The target was a DUF465 domain-containing protein from Campylobacterales.

Target sequence: MFHEYRDEIKALKNKNPHFNKIFEEHNALDDEISTLETHNADDLKVSTLKKKKLHLKDEIFHMIQEYRAGLI

Starting nanobody, numbered sequentially along its chain: QVQLVESGGALVQPGGSLRLSCAASGFTSGDSIMRWYRQAPGKEREWVAYIRERTGSTSYEDSVKGRFTISRDDARNTVYLQMNSLKPEDTAVYYCAKITYERYRIVQISWGQGTQVTVSS

Folding the sequences together gives this model.
């Protein structure tokens, strides 16, 4: 999914501290969710984290498209 | 169709404050982000701040963080940029833009005409 925009992500992480923060937070949530599902964690906790991850994913992709359009 | 009008640019001394406004007219549908940009003479345009209308999420370029605050007045369909502790380096034409999305695709970009901010003694 993100590999398609690898160059854009690298550039944005370097130039935009907010992008870097939300990208790292997304990856940390991805790892946390994976660990919790492997250990049969509480479904409500996992669902909450997945919702947060989805919101970060939306923002990441919006910033990628804006970068491609020359806006950032 | 969306029209954007910036206002509030002025000449101020270093250390001063200004509030820029970006008033939107017309209807928009979808998920939109309001961004402030600036461009100094002979330099490339750089982003300054944004606010995502759906969530209220904000972000700032490093050189303005802690000095500038972006906010939105939903009732007036207006976005503000409060600029404090202004420096000569902040001298630029400031533009607002509204970027509207459907899913992850940009479907509309609207620009204002810009407002001049000059920080000089």
């Amino acid at each position: 999914m993100f590999h398609e925009y690898r160059d854009e992500i690298k550039a944005l992480k370097n130039k935009n501290p907010h992008f870097n923060k939300i990208f790292e937070e997304h990856n940390a949530l991805d790892d946390e969710i994976s660990t919790l599902e492997t250990h049969n964690a509480d479904d409500l906790k996992v669902s909450t984290l997945k919702k947060k991850k989805l919101h970060l994913k939306d923002e990441i992709f919006h910033m990628i498209q804006e970068y491609r359009a020359g806006l950032i | 169709q969306v029209q954007l009008v910036e206002s509030g640019g002025a000449l101020v001394q270093p250390g001063g404050s200004l509030r820029l406004s970006c008033a939107a007219s017309g209807f928009t549908s979808g998920d939109s982000i309001m961004r402030w940009y600036r461009q100094a003479p002979g330099k490339e345009r750089e982003w300054v701040a944004y606010i995502r209308e759906r969530t209220g999420s904000t972000s700032y370029e490093d050189s303005v963080k802690g000095r500038f605050t972006i906010s939105r007045d939903d009732a007036r369909n207006t976005v503000y940029l409060q600029m404090n502790s202004l420096k000569p380096e902040d001298t630029a034409v400031y533009y607002c833009a509204k970027i509207t999305y459907e899913r992850y695709r940009i479907v509309q970009i609207s620009w204002g005409q810009g407002t001049q901010v000059t920080v000089s003694s």

All structures here were computed, so every effect on binding is a prediction rather than a measurement.

The first variant, Y101->F in the binder's CDR3, was predicted to bind more tightly and became the parent sequence. The starting nanobody had no reliable placement on the target, whereas F101 rested against target H62 and E66. The mutation removed only a hydroxyl, leaving an aromatic ring that may have been easier to bury in this setting.

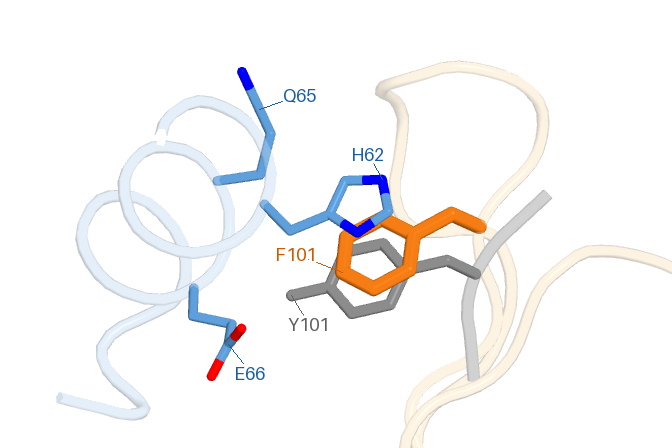
Y101->F is shown near target H62, Q65 and E66, with the old side chain gray, the new one orange and target residues blue. The close-ups each come from a single predicted structure, whose polar contacts are dashed; the text goes by what most predictions agree on, which may be fewer bonds.

With F101->M, computed binding went down. The ring's packing against target H62 and E66 gave way to an uncertain binding mode. Methionine is hydrophobic too, but its flexible chain probably made a poor substitute for a flat, rigid face.

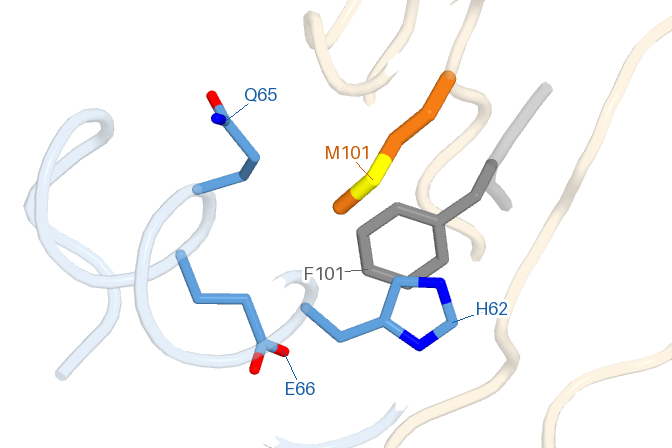
F101->M is shown with target H62, Q65 and E66.

Y104->G, also in CDR3, lowered predicted affinity. The tyrosine had hydrogen-bonded to target D58 and lain against D58, F61 and H62. Glycine offered no side chain and may have loosened the loop, and the variant could not be placed reliably.

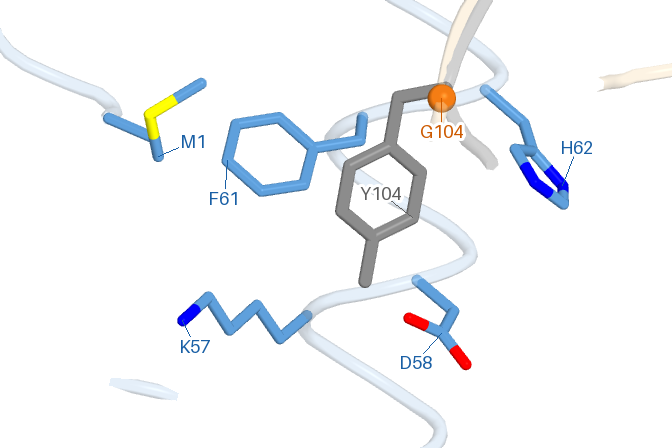
Y104->G appears beside target K57, D58, F61 and H62.

The Y104->S variant was predicted to bind more weakly than the parent sequence. It too lacked a well-defined complex. Serine retained a hydroxyl, but presumably had neither the reach to target D58 nor the surface to cover target F61 and H62.

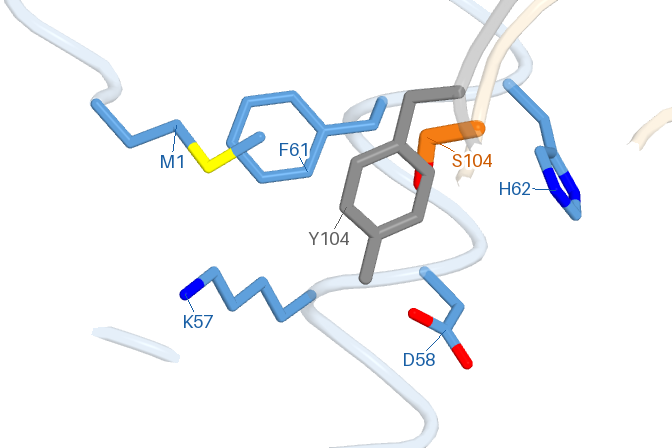
Target K57, D58, F61 and H62 are drawn around Y104->S.

After R35->M in CDR1, predicted affinity fell sharply. The arginine had formed a salt bridge with target E66, and no convincing arrangement emerged without it. Methionine preserved much of the length but none of the charge, suggesting that the ion pair anchored the binder.

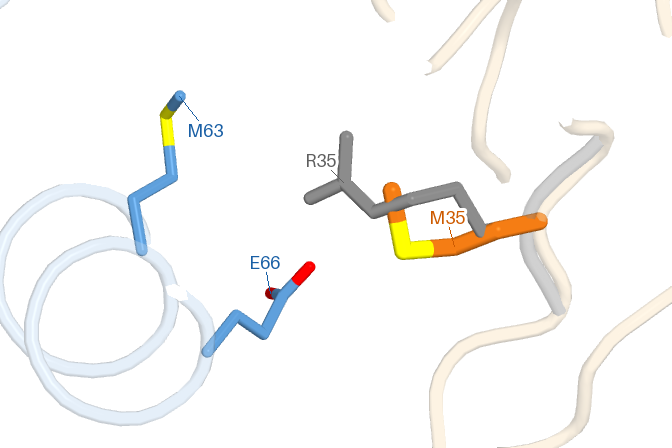
R35->M is overlaid on the parent's pose near target M63 and E66.

R52->N in CDR2 raised computed binding and was carried forward. The arginine had hydrogen-bonded to target H62, while asparagine only grazed target D58 and H62. Elsewhere, binder I33 gained packing on target H62, and target E66 gained packing from binder R35 and a hydrogen bond from binder Y37. Binder Y50 lost its hydrogen bond to target E59. The benefit probably came from this wider resettling.

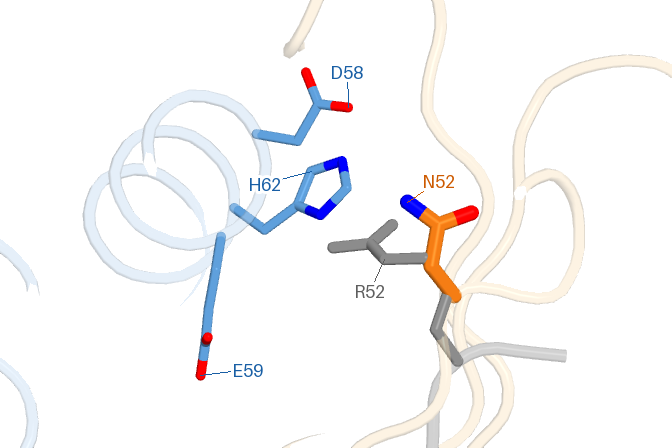
R52->N is shown with target D58, E59 and H62.

Y50->T, nearby in CDR2, was predicted to bind far more weakly. The tyrosine had packed against target E59 and hydrogen-bonded to target H62. With threonine the binder's position became uncertain, plausibly because a short, branched side chain could not span the gap to the helix.

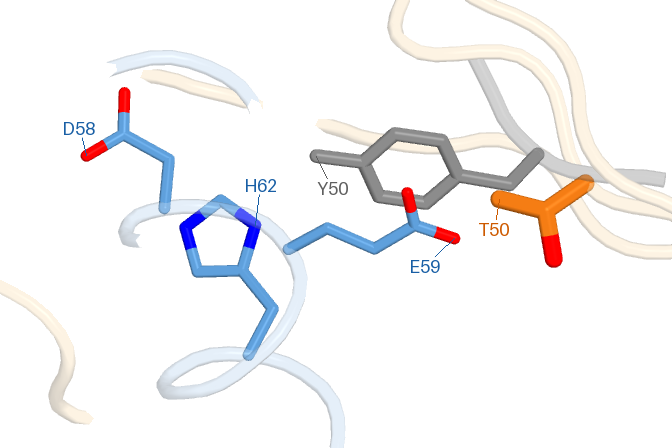
Y50->T appears alongside target D58, E59 and H62.

The reversion F101->Y left predicted affinity about the same, and F101 stayed. Both rings lay against target H62 and Q65, and tyrosine added hydrogen bonds to target E66 and the H62 backbone. These may only have repaid the cost of stripping water from the hydroxyl. Phenylalanine's earlier advantage apparently depended on the surrounding sequence, which now included N52.

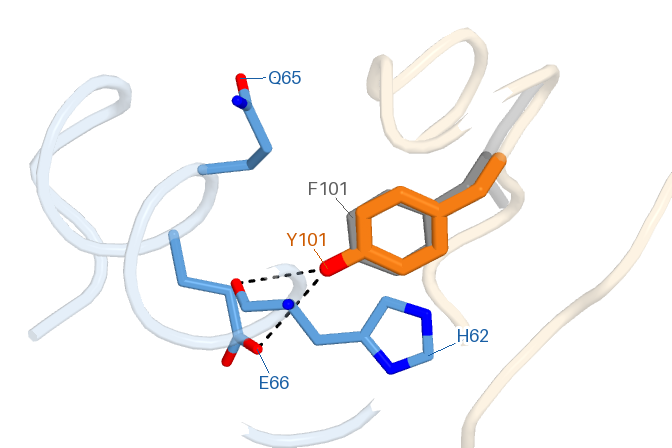
Target H62, Q65 and E66 are drawn around F101->Y.

With Y50->H, computed binding dropped steeply. The tyrosine's contacts with target E59 and H62 gave way to a poorly defined complex. Histidine is aromatic and can hydrogen-bond, so the site seemed to need something more specific, perhaps tyrosine's longer reach and less polar ring.

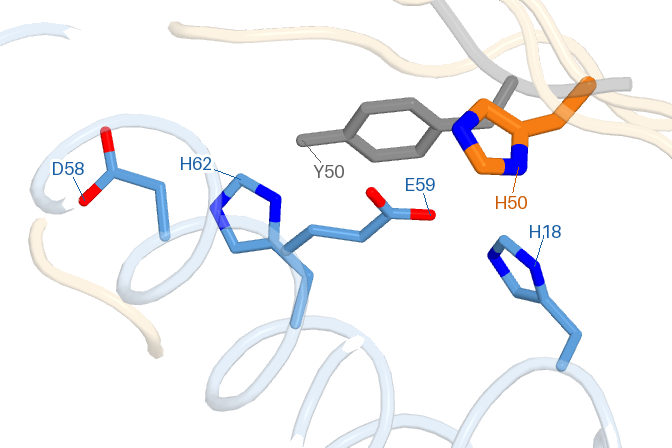
Y50->H is shown with target H18, D58, E59 and H62.

I106->H in CDR3 reduced predicted affinity. Isoleucine had rested on target Q65, but histidine found no lasting partner. Binder Y104 also lost its hold on target D58 and F61, although binder D62 gained a salt bridge to target K21. The isoleucine may have helped position its whole loop.

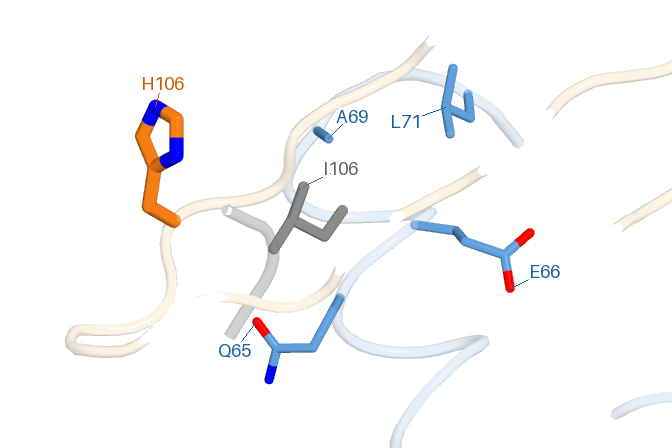
I106->H appears beside target Q65, E66, A69 and L71.

The F101->S variant was predicted to bind much more weakly. The ring had covered target H62 and Q65, and with small, polar serine the binder had no dependable placement. Together with the methionine result, this pointed to a need for an aromatic side chain here.

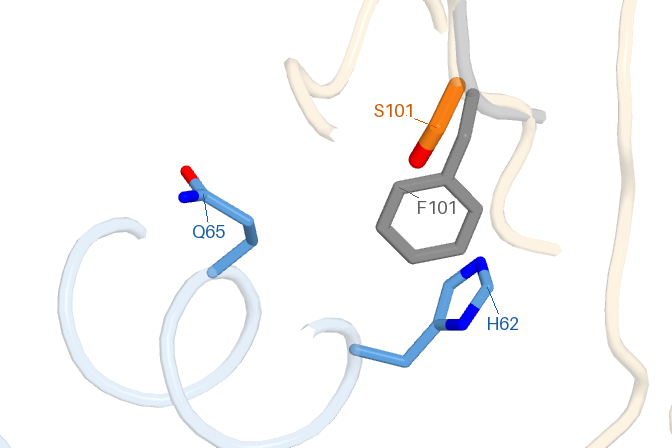
F101->S is shown with target H62 and Q65.

R54->K in CDR2 made no appreciable difference to computed binding and was not kept. Neither side chain engaged the target consistently, and the exchange preserved the positive charge.

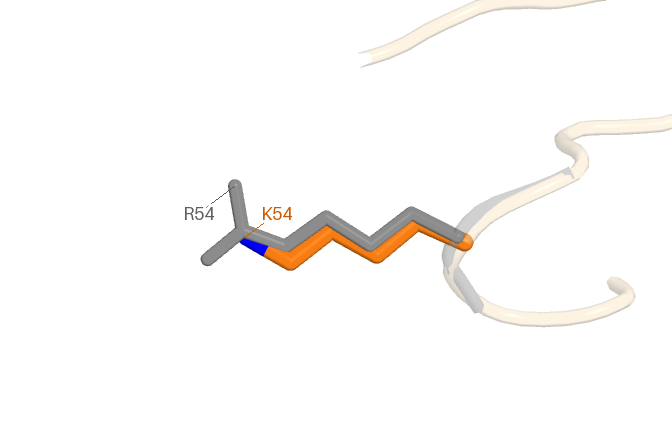
R54->K is shown with no target residue near enough to draw.

Predicted affinity fell with R105->Y in CDR3. Arginine had only brushed target Q65, and tyrosine made no persistent contact. Binder Y37 gained packing on target L71, but binder S57 and Y104 lost theirs on target H55 and H62, respectively. The cost therefore seemed largely indirect.

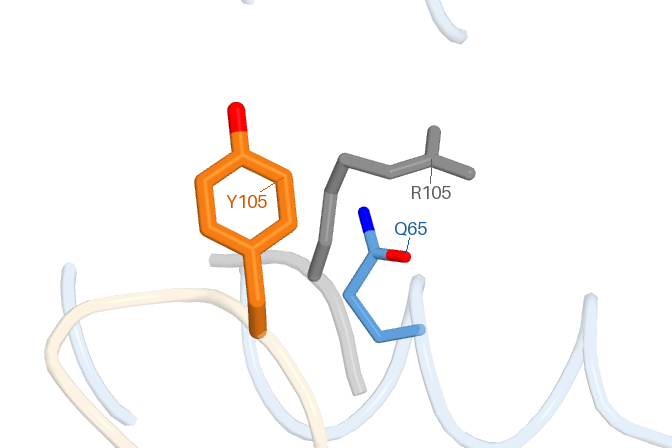
R105->Y appears next to target Q65.

For I106->T, computed binding went down. Threonine is branched like isoleucine but smaller and polar, and it did not keep the packing on target Q65. Binder D31, D62 and V107 gained contacts with target H62, K21 and Q65, respectively, yet binder Y104 again came away from target D58 and F61. Both replacements thus suggested that I106 supported Y104.

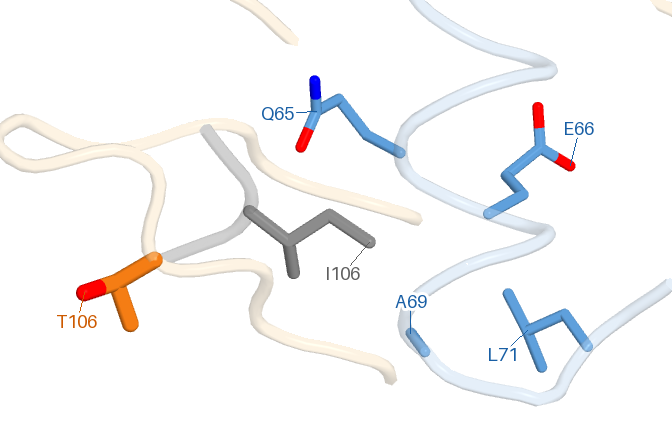
Target Q65, E66, A69 and L71 are drawn around I106->T.

The CDR2 variant T58->I was predicted to bind more tightly and became the parent sequence. Neither residue had a stable contact with the target. The gains lay in the binder's framework: Y37 packed against target L71, R45 hydrogen-bonded to the backbone of target G70, and D62 paired with target K21. A shift in the binder's seating was plausible, though the contacts did not reveal how isoleucine would cause it.

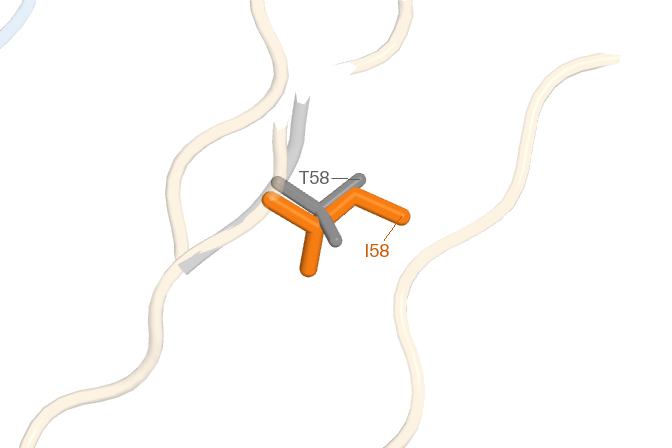
T58->I is shown without target residues, none being close enough.

D31->I in CDR1 lowered predicted affinity. Neither side chain held on to the target, but binder R54 lost a salt bridge it had by then formed with target D58, and binder T55 lost its packing on target H55. A hydrophobic residue here may have disturbed the neighboring CDR2.

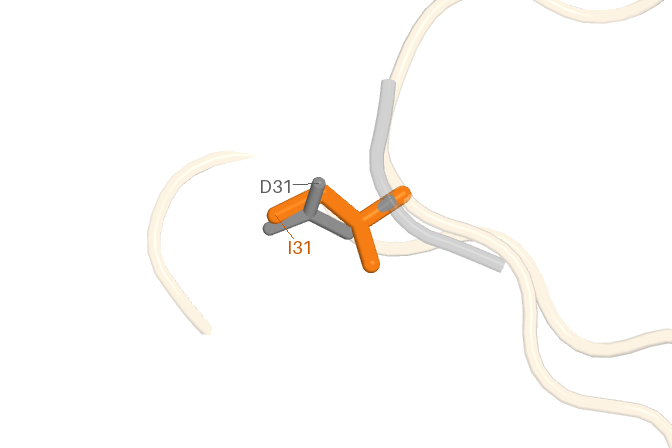
D31->I appears with no target residue in drawing range.

With N52->Y, predicted affinity rose, and the mutation was kept. Where asparagine had only skimmed the helix, tyrosine packed against target E59 and H62. Binder I33 moved from target H62 to E66, and binder D31 settled on target H62, close to the like charge of target D58. Binder Y37 lost its contacts with target E66 and L71. The ring's broad contact probably outweighed these costs.

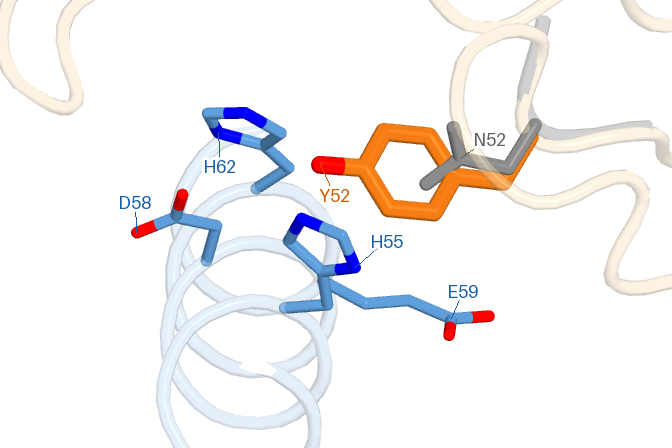
N52->Y is shown near target H55, D58, E59 and H62, with the old binder overlaid on the new pose.

R54->P left computed binding essentially unchanged and was not adopted. In this parent, arginine packed against target H55 and D58 and formed a salt bridge with the latter, none of which proline retained. Binder Y50 shifted its packing from target E59 to H18, and binder Y52 gained a hydrogen bond to target H62. Either these adjustments compensated or the salt bridge had contributed little.

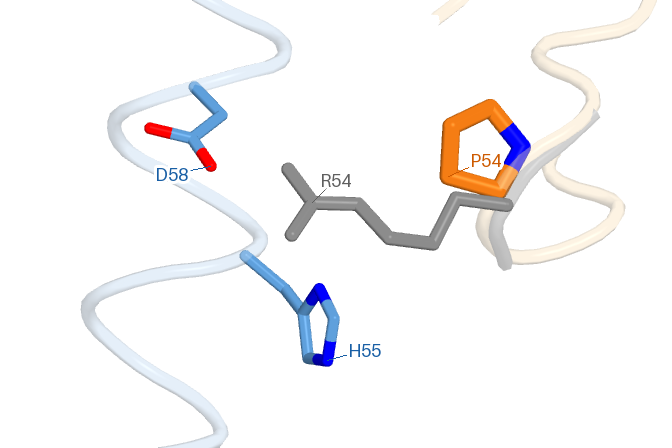
R54->P appears beside target H55 and D58.

Computed binding went up with I33->T in CDR1, which was retained. Isoleucine had simply leaned on target E66, whereas threonine hydrogen-bonded to it, and a hydroxyl likely suited that carboxylate better than a hydrocarbon did. Binder Y50 and W111 gained packing on target H18 and L71, respectively. Binder R35 lost its packing on target E66 but kept the salt bridge.

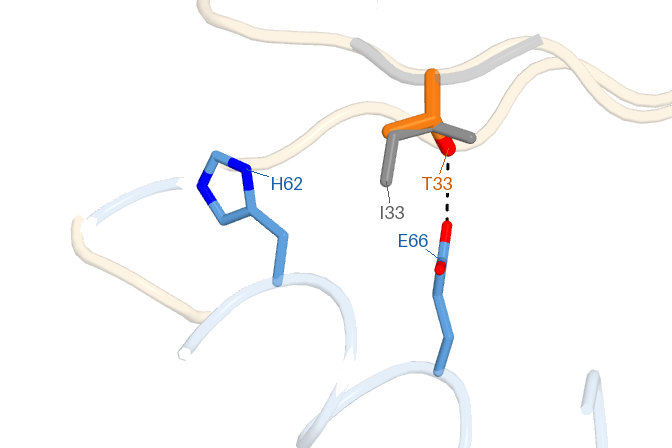
I33->T is shown with target H62 and E66.

The best design overall carried I33->T + R52->Y + T58->I + Y101->F. It had a confidently modeled interface and was predicted to bind far more tightly than the starting nanobody.

Final sequence: QVQLVESGGALVQPGGSLRLSCAASGFTSGDSTMRWYRQAPGKEREWVAYIYERTGSISYEDSVKGRFTISRDDARNTVYLQMNSLKPEDTAVYYCAKITFERYRIVQISWGQGTQVTVSS

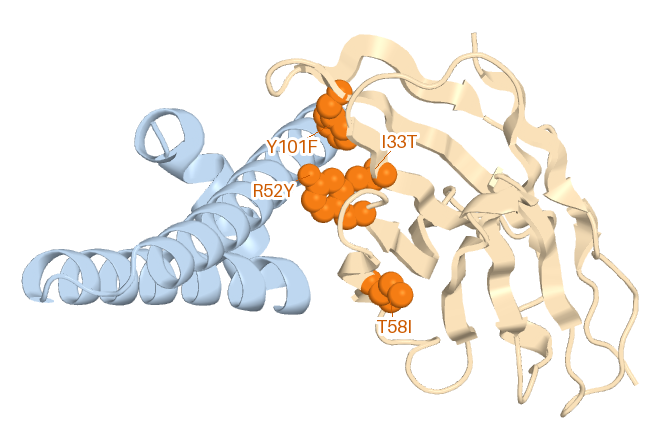
The final complex is shown with the target pale blue, the binder pale orange and side chains that differ from the start as orange spheres.

The predictions favored a binder that laid aromatic rings along the target helix from D58 to E66: tyrosine at binder positions 50, 52 and 104, and phenylalanine at 101, where tyrosine did as well in one background. Target E66 was best served by a positive charge at binder position 35 and a small hydrogen-bond donor at 33. Isoleucine was preferred at binder position 106, against target Q65, and at 58, for less clear reasons. In the final model, binder W47, I99, I109 and W111 also covered the target's hydrophobic end, L71 and I72, although these binder positions were never varied.

The largest predicted losses came from removing the charge of binder R35, replacing Y50 with threonine or histidine, and shrinking F101 to serine. The predictions also disfavored methionine at binder position 101, small residues at 104, polar residues at 106, tyrosine at 105 and isoleucine at 31, while position 54 tolerated both lysine and proline.